The target is a Panacea domain-containing protein from Gammaproteobacteria. The site combines a short strand, a helix bearing aromatic and aliphatic side chains, and neighboring helices and loops.

Target sequence: MRVAPVDSVLFAKSLIVCAEQRELCISNLKLQKLAYYCQGYTLAIMGQQLFDGKIEAWEHGPVAPSIYHEFKDFGSNSIPAESSEDLLTAIPKVFLDIVNFVLDKFGKAGPWDLVHRTHGEEPWLAHYDNEAKSVDGLEITHEELKSFFCQEVDRMQDASFARILDSLDSQVVELPQEVTNKEQFFSWLQGEK

Starting 63-residue minibinder: MIEFRSPDGARARLDAAPQGITTLDELRAALASGDAVQVRVLERFRPSPAFDDLPADLVLPRR

Predicted complex (target, then binder):
């Protein structure tokens, strides 16, 4: 199923509203890490990006530059939430479900704890040069994100993933009566009878 | 996501959305092109010989 990606700034404002509803304070640094997790889990769960825009590997972990520049004037201060009513109605429910999952898992972590966590994850590590002790600043691709986050989804076995997937439209396919074992299932999938 | 139902009422949910595959026709088109397709097996409802021992990460063989 495909859903139109959300504008990155609209998404970030929605994330901040969801965090405020949970009484969580969100700095720009923490916003970047939560946005990275939201995008990664959306790619793993839905096969598509949640928000429009790229993720880059920076010294302090993954960053969405469009979101970073929008909120950089707050420095290390908490970013205030805007009025929530119109903002959250513009966001597909499935995306809000993923945001709330990420907030449940990571929302209480400090921003520097999240930085440390991302430094141990392959999407950022793929851009880190151990000899230079620096990152190359290039985009962390959707394929790099999918690879890591699909493994994370499978490892966690969280019940929230099943509920999120159940909210998506799915095709129901009735098997023919003669398909009674795994080999017949695979043959039938490939177009054999 | 594609949900397969056997005549005896068993069900399995296969997800290949990370590869842009959400329908049987798309899945079959990918397999017909000769590519292996990786799917995630999310749930198996009631035991069924068609779905028994499917791993959580399944690579469907190319044709």

The binder's first strand pairs with target Gln171 to Leu175, while its helix and C-terminal region meet target Phe185 to Gln190. All structures and binding effects here are computed and await experimental testing. Each variant modifies the working design, the best so far, which is retained unless a replacement is stated.

## Variant 1

E3V, R40Y, D52L and L60G are combined. Binder Glu3 pairs with the target strand, Arg40 forms a salt bridge with target Asp154, Asp52 grazes target Lys182, and Leu60 contacts target Phe186. The set is predicted to be neutral. The binder shifts, and new contacts, including Val3 with target Val172 and Tyr40 with target Lys146, may offset those lost by Arg40 and Leu60.

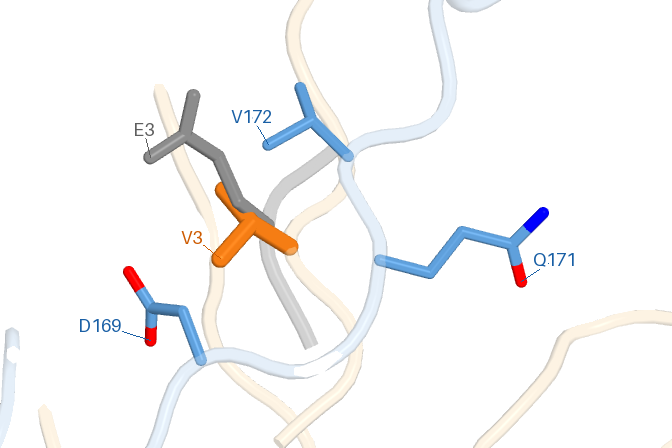
E3V, with the old side chain gray, the new one orange, and target Asp169, Gln171 and Val172 blue. Here and below, any dashes link polar atoms that lie close in one sampled model; the description keeps to bonds found in a majority of the models.

## Variant 2

A50L enlarges a binder loop residue touching target Asn181. The computed effect is neutral. Leucine also reaches target Val179, Thr180 and Phe185, but a lost backbone hydrogen bond between binder Pro49 and target Lys182 may cancel the gain.

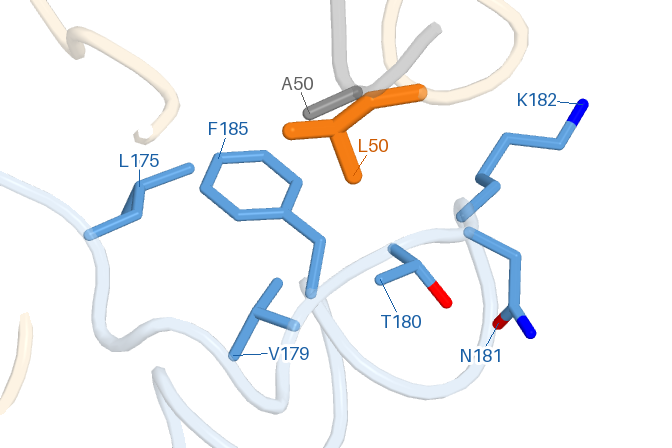
A50L beside target Val179, Thr180, Asn181 and Phe185.

## Variant 3

This variant carries F4Y, P18M, L31W and D53Q. Binder Phe4 sits among target Val173, Leu175, Phe185, Trp188 and Leu189; the other three meet target Cys150, Leu189 and, faintly, Lys182, respectively. The combination is computed to be unfavorable. No reliable binding mode emerges, so contacts cannot identify the cause.

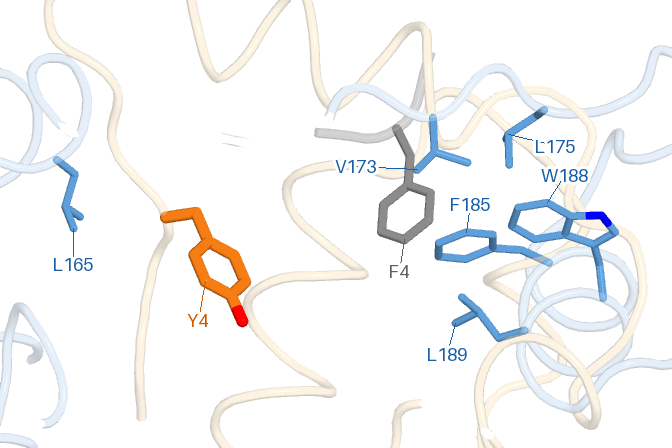
F4Y overlaid on the earlier pose, among target Val173, Leu175, Phe185 and Trp188.

## Variant 4

D15N removes a charge from the binder's second strand, where Asp15 grazes target Ile45. It is predicted to be strongly beneficial and enters the working design. Asn15 hydrogen-bonds to the backbone of target Ile45, probably because its amide can donate a hydrogen bond that a carboxylate cannot.

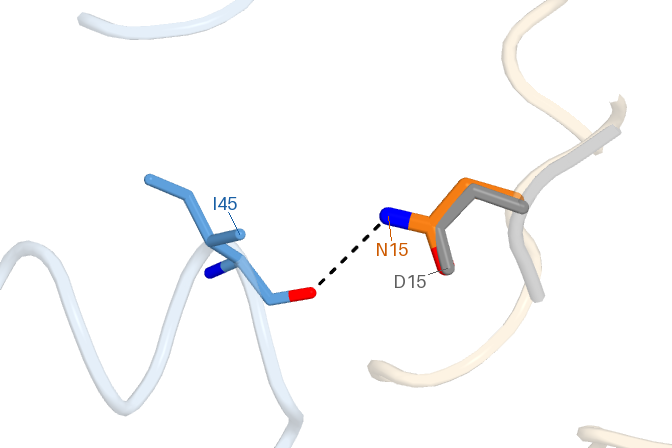
D15N beside target Ile45.

## Variant 5

L58F alters a fourth-strand binder residue resting against target Phe186. The change is computed to be highly favorable and is carried forward. Phe58 keeps the same partner, and binder Leu14 gains contact with target Phe185. An aromatic ring plausibly fits this hydrophobic helix face more fully.

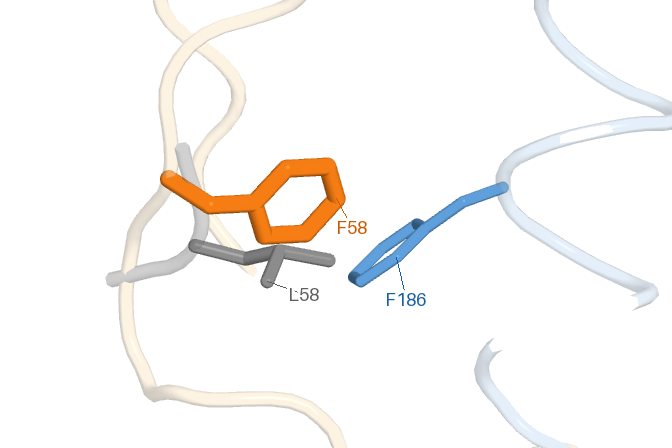
L58F beside target Phe186.

## Variant 6

L27F, A50G, D57E and L60M come together. Binder Leu27 grazes target Leu189, Ala50 skims a target loop, Asp57 lies near the like-charged target Asp154, and Leu60 contacts target Leu189 and Gln190. The set is predicted to be strongly deleterious. Met60 adds contact with target Phe186 and Gly50 hydrogen-bonds to target Lys182, gains that leave the decline unexplained, though some packing is lost elsewhere.

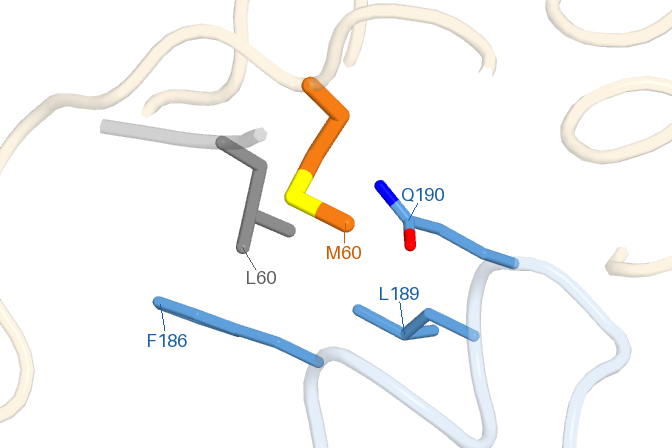
L60M with target Phe186, Leu189 and Gln190.

## Variant 7

The changes are F4W, S6I, R28Q and P61K. Binder Phe4 occupies the hydrophobic cluster, Arg28 hydrogen-bonds to the backbone of target Trp188 and Leu189, and Ser6 and Pro61 make marginal contact. The result is computed to be highly unfavorable. Trp4 retains its partners and Ile6 meets target Leu175, but Gln28 disengages. Losing the arginine's bonds may contribute, although no change is isolated.

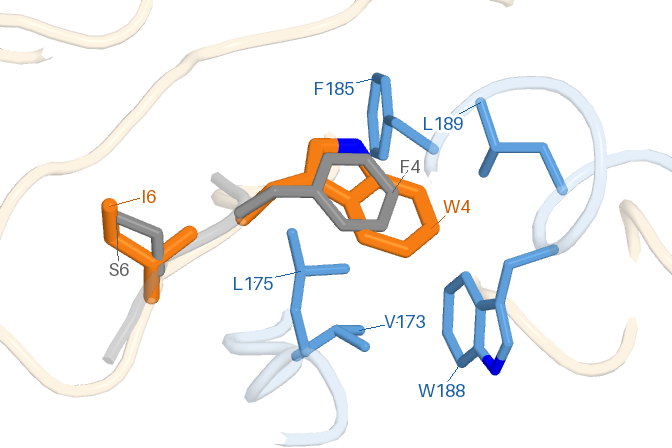
F4W and S6I with target Val173, Leu175, Phe185 and Trp188.

## Variant 8

S6T, A50V, D53E and D57T are introduced. Binder Ser6 and Ala50 touch the target lightly, Asp53 hydrogen-bonds to target Lys182, and Asp57 neighbors target Asp154. The set is predicted to be beneficial, and all four changes are kept. Val50 nestles against target Val179, Thr180 and Phe185, Glu53 still contacts target Lys182, and both threonines remain peripheral. Added packing and relief of repulsion at position 57 are both plausible contributors.

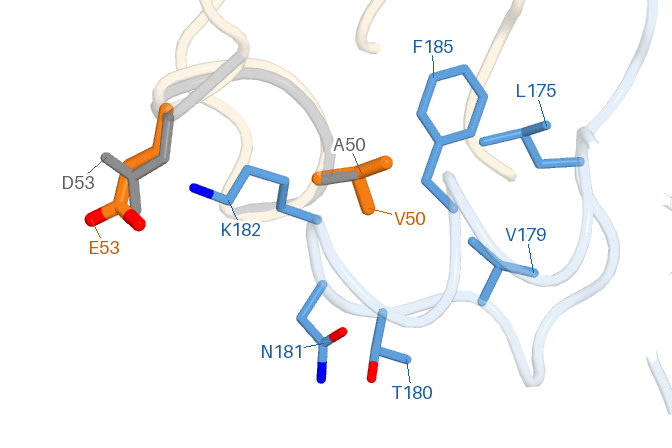
A50V and D53E with target Val179, Thr180, Lys182 and Phe185.

## Variant 9

E3F, R28M, F51Y and P61Q replace the binder's strand-pairing Glu3, backbone-binding Arg28, Phe51 against target Leu175 and Phe185, and Pro61 near target Gln190. Together they are computed to be strongly unfavorable. The binder cannot be placed with confidence, leaving the cause open, although methionine cannot reproduce arginine's side-chain hydrogen bonds.

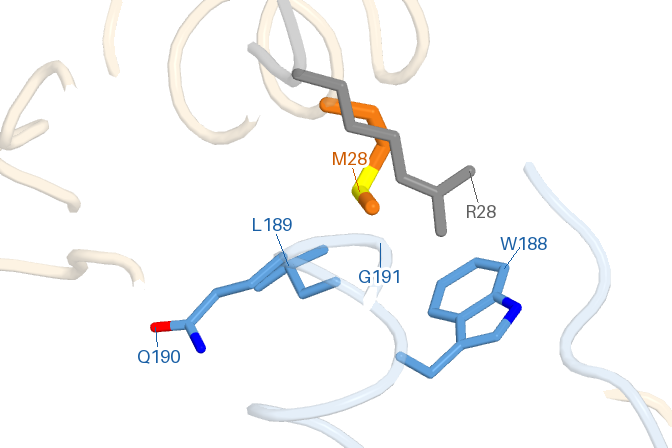
R28M overlaid on the earlier pose, near target Trp188 to Gly191.

## Variant 10

F58Y adds a hydroxyl to the binder ring that now contacts target Phe186 and Leu189. This is predicted to be deleterious. Tyr58 retains only Phe186 as a partner, suggesting that a polar tip fits the nonpolar patch poorly.

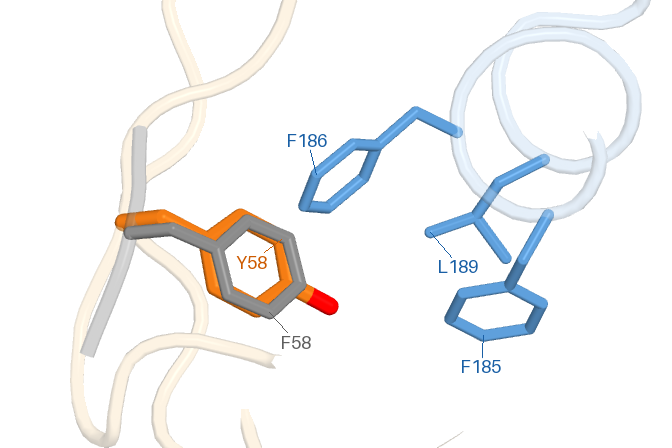
F58Y with target Phe185, Phe186 and Leu189.

## Variant 11

This variant combines A17V, R28V, F51Y and L54Y. Binder Ala17 touches target Met46, Arg28 binds the target backbone, and Phe51 and Leu54 flank target Phe185. It is computed to be highly unfavorable. Val17 and Tyr54 lose stable contact, while Val28 and Tyr51 only brush the target, so the cost may be spread across several positions.

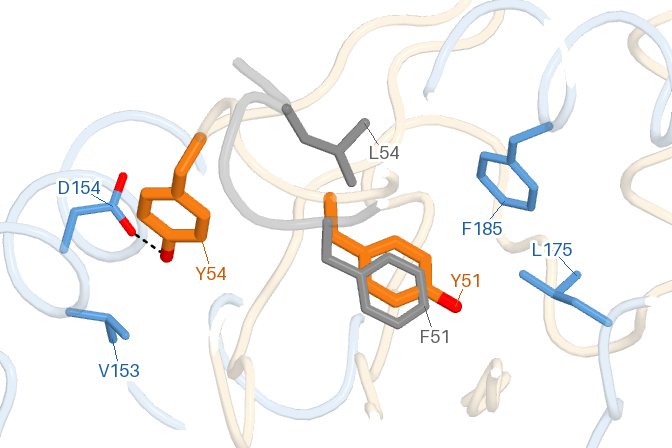
L54Y and F51Y with target Val153, Asp154, Leu175 and Phe185, the old binder overlaid on the new pose.

## Variant 12

A17Q, L24N, L60H and R62W are made together. Binder Ala17 contacts target Met46, Leu24 target Val173 and Trp188, Leu60 target Leu189 and Gln190, and Arg62 target Phe186 and Gln190. The predicted effect is strongly deleterious. Gln17 keeps its partner, but Asn24 loses target Trp188, and His60 and Trp62 disengage. Reduced coverage of the target helix is a likely reason.

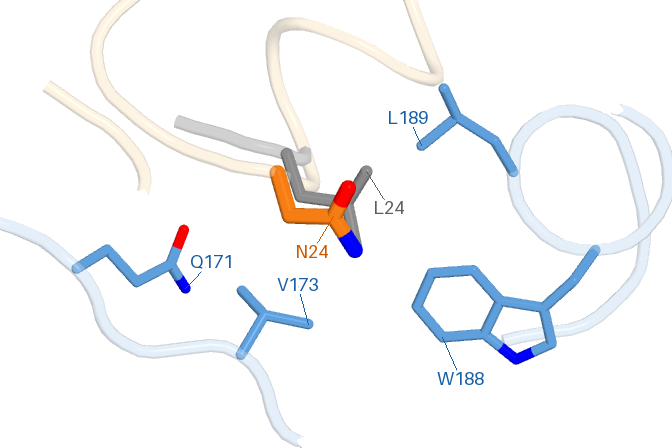
L24N with target Gln171, Val173, Trp188 and Leu189.

## Variant 13

P61R replaces a binder tail proline that grazes target Gln190. The change is computed to be highly unfavorable. Arg61 makes equally little contact, while distant binder Met1 loses its backbone bond to target Gln171. Local contacts do not explain the result; proline's rigidity may help maintain the binder's shape.

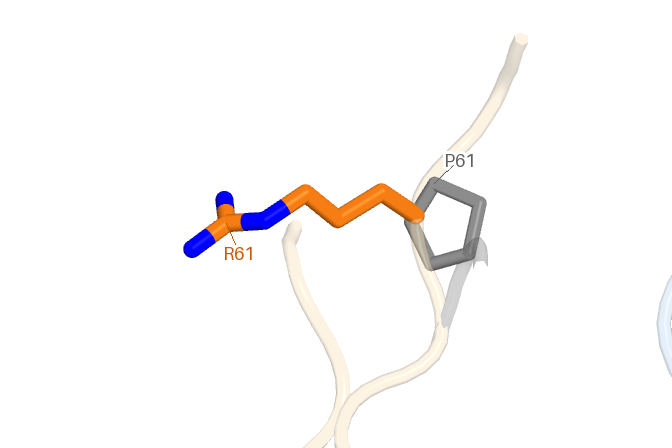
P61R, with the old binder overlaid on the new pose and no target residue close enough to draw.

## Variant 14

R13L alters a second-strand binder residue that forms a salt bridge with target Asp166. It is predicted to be deleterious. Leu13 instead touches target Leu165, which apparently does not compensate for the lost charge pair.

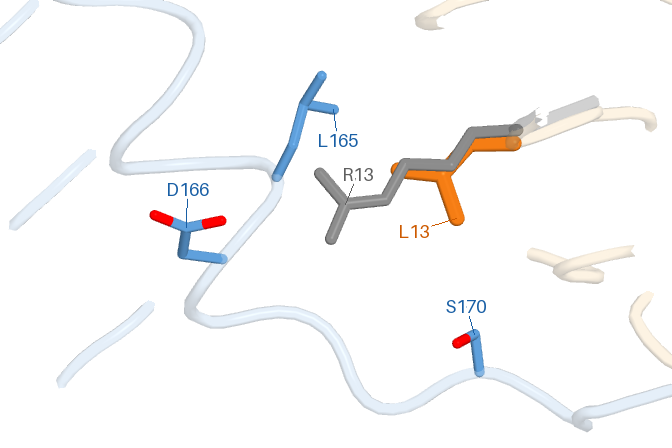
R13L with target Leu165, Asp166 and Ser170.

## Variant 15

L60H, now alone, replaces the binder leucine against target Leu189 and Gln190. The computed effect is strongly unfavorable. His60 keeps only target Gln190, consistent with a polar ring being a poor partner for the target leucine.

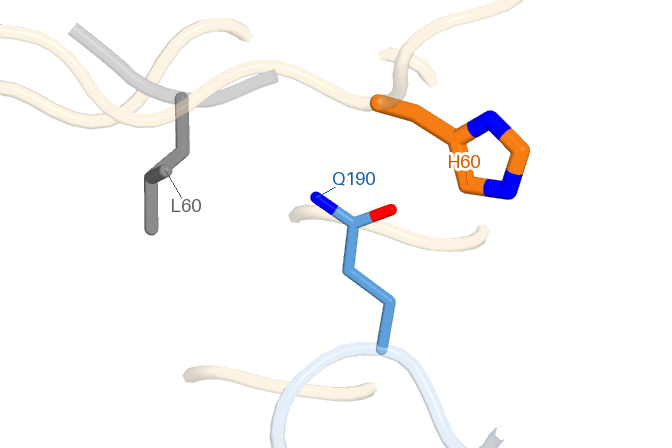
L60H beside target Gln190, the old binder overlaid on the new pose.

## Variant 16

M1H, A17V, P49D and R62I all fall in binder loops. Met1 contacts target Leu165, Leu168, Ser170 and Gln171; Ala17 meets target Met46, Pro49 skims target Asn181, and Arg62 engages target Phe186 and Gln190. The set is predicted to be highly deleterious. His1 retains only target Ser170 and Val17 leaves target Met46. Positions 49 and 62 keep their contacts, making the first two changes the likelier causes.

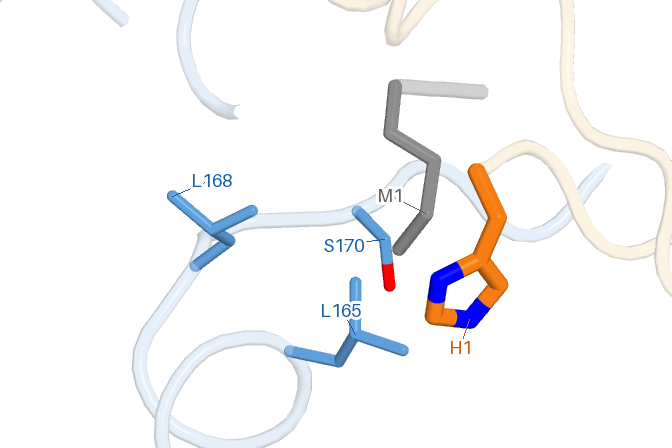
M1H with target Leu165, Leu168 and Ser170.

## Variant 17

F58L restores the starting residue where binder Phe58 contacts target Phe186 and Leu189. The reversion is computed to be strongly unfavorable. Leu58 only brushes target Phe186, supporting the inference that this patch needs the reach of a nonpolar ring.

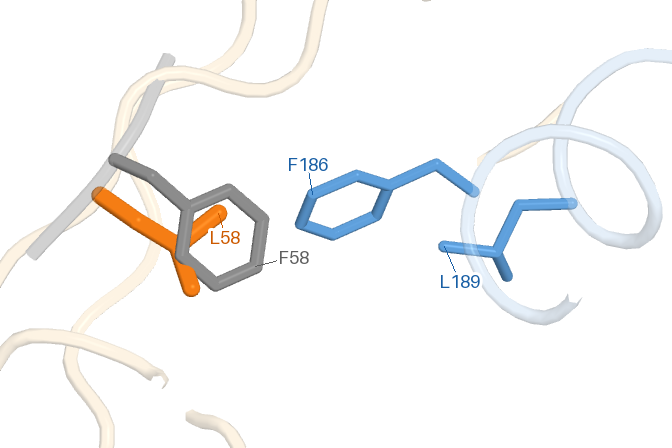
F58L with target Phe186 and Leu189.

## Variant 18

L14E puts a charge at a second-strand binder position touching target Phe185. This is predicted to be deleterious. Glu14 maintains the contact, but a carboxylate against an aromatic surface probably pays a cost for shedding water.

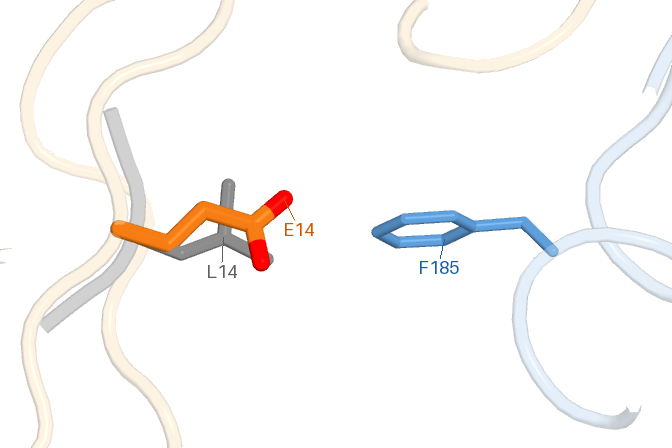
L14E beside target Phe185.

## Final design and target preferences

The best design is variant 8, which carries S6T, D15N, A50V, D53E, D57T and L58F. It is computed to be far more favorable than the start, with a confidently modelled interface.

Final sequence: MIEFRTPDGARARLNAAPQGITTLDELRAALASGDAVQVRVLERFRPSPVFDELPATFVLPRR

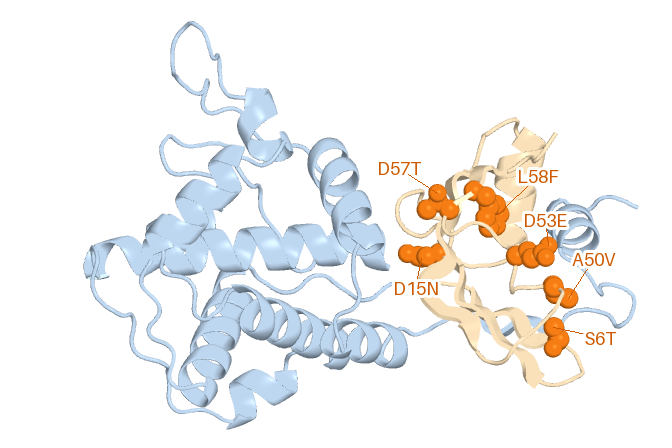
The final complex, with the target pale blue, the binder pale orange, and side chains differing from the start as orange spheres.

The predictions favor a binder that pairs its first strand with target Gln171 to Leu175 and covers target Phe185, Phe186, Trp188 and Leu189 with nonpolar side chains. Single changes support phenylalanine at binder position 58 and leucine at 14 and 60. Binder Met1, Phe4, Leu24, Val50, Phe51 and Leu54 also supply hydrophobic contacts, although their support comes from combined changes.

The favored polar residues have specific partners: binder Asn15 with the backbone of target Ile45, Arg13 with target Asp166 and, less certainly, Arg28 with the backbone of target Trp188 and Leu189. The predictions also favor keeping binder Pro61 despite its minimal contact. They argue against a charge at 14, aspartate at 15, leucine or tyrosine at 58, histidine at 60, and trading the Arg13 salt bridge for nonpolar contact.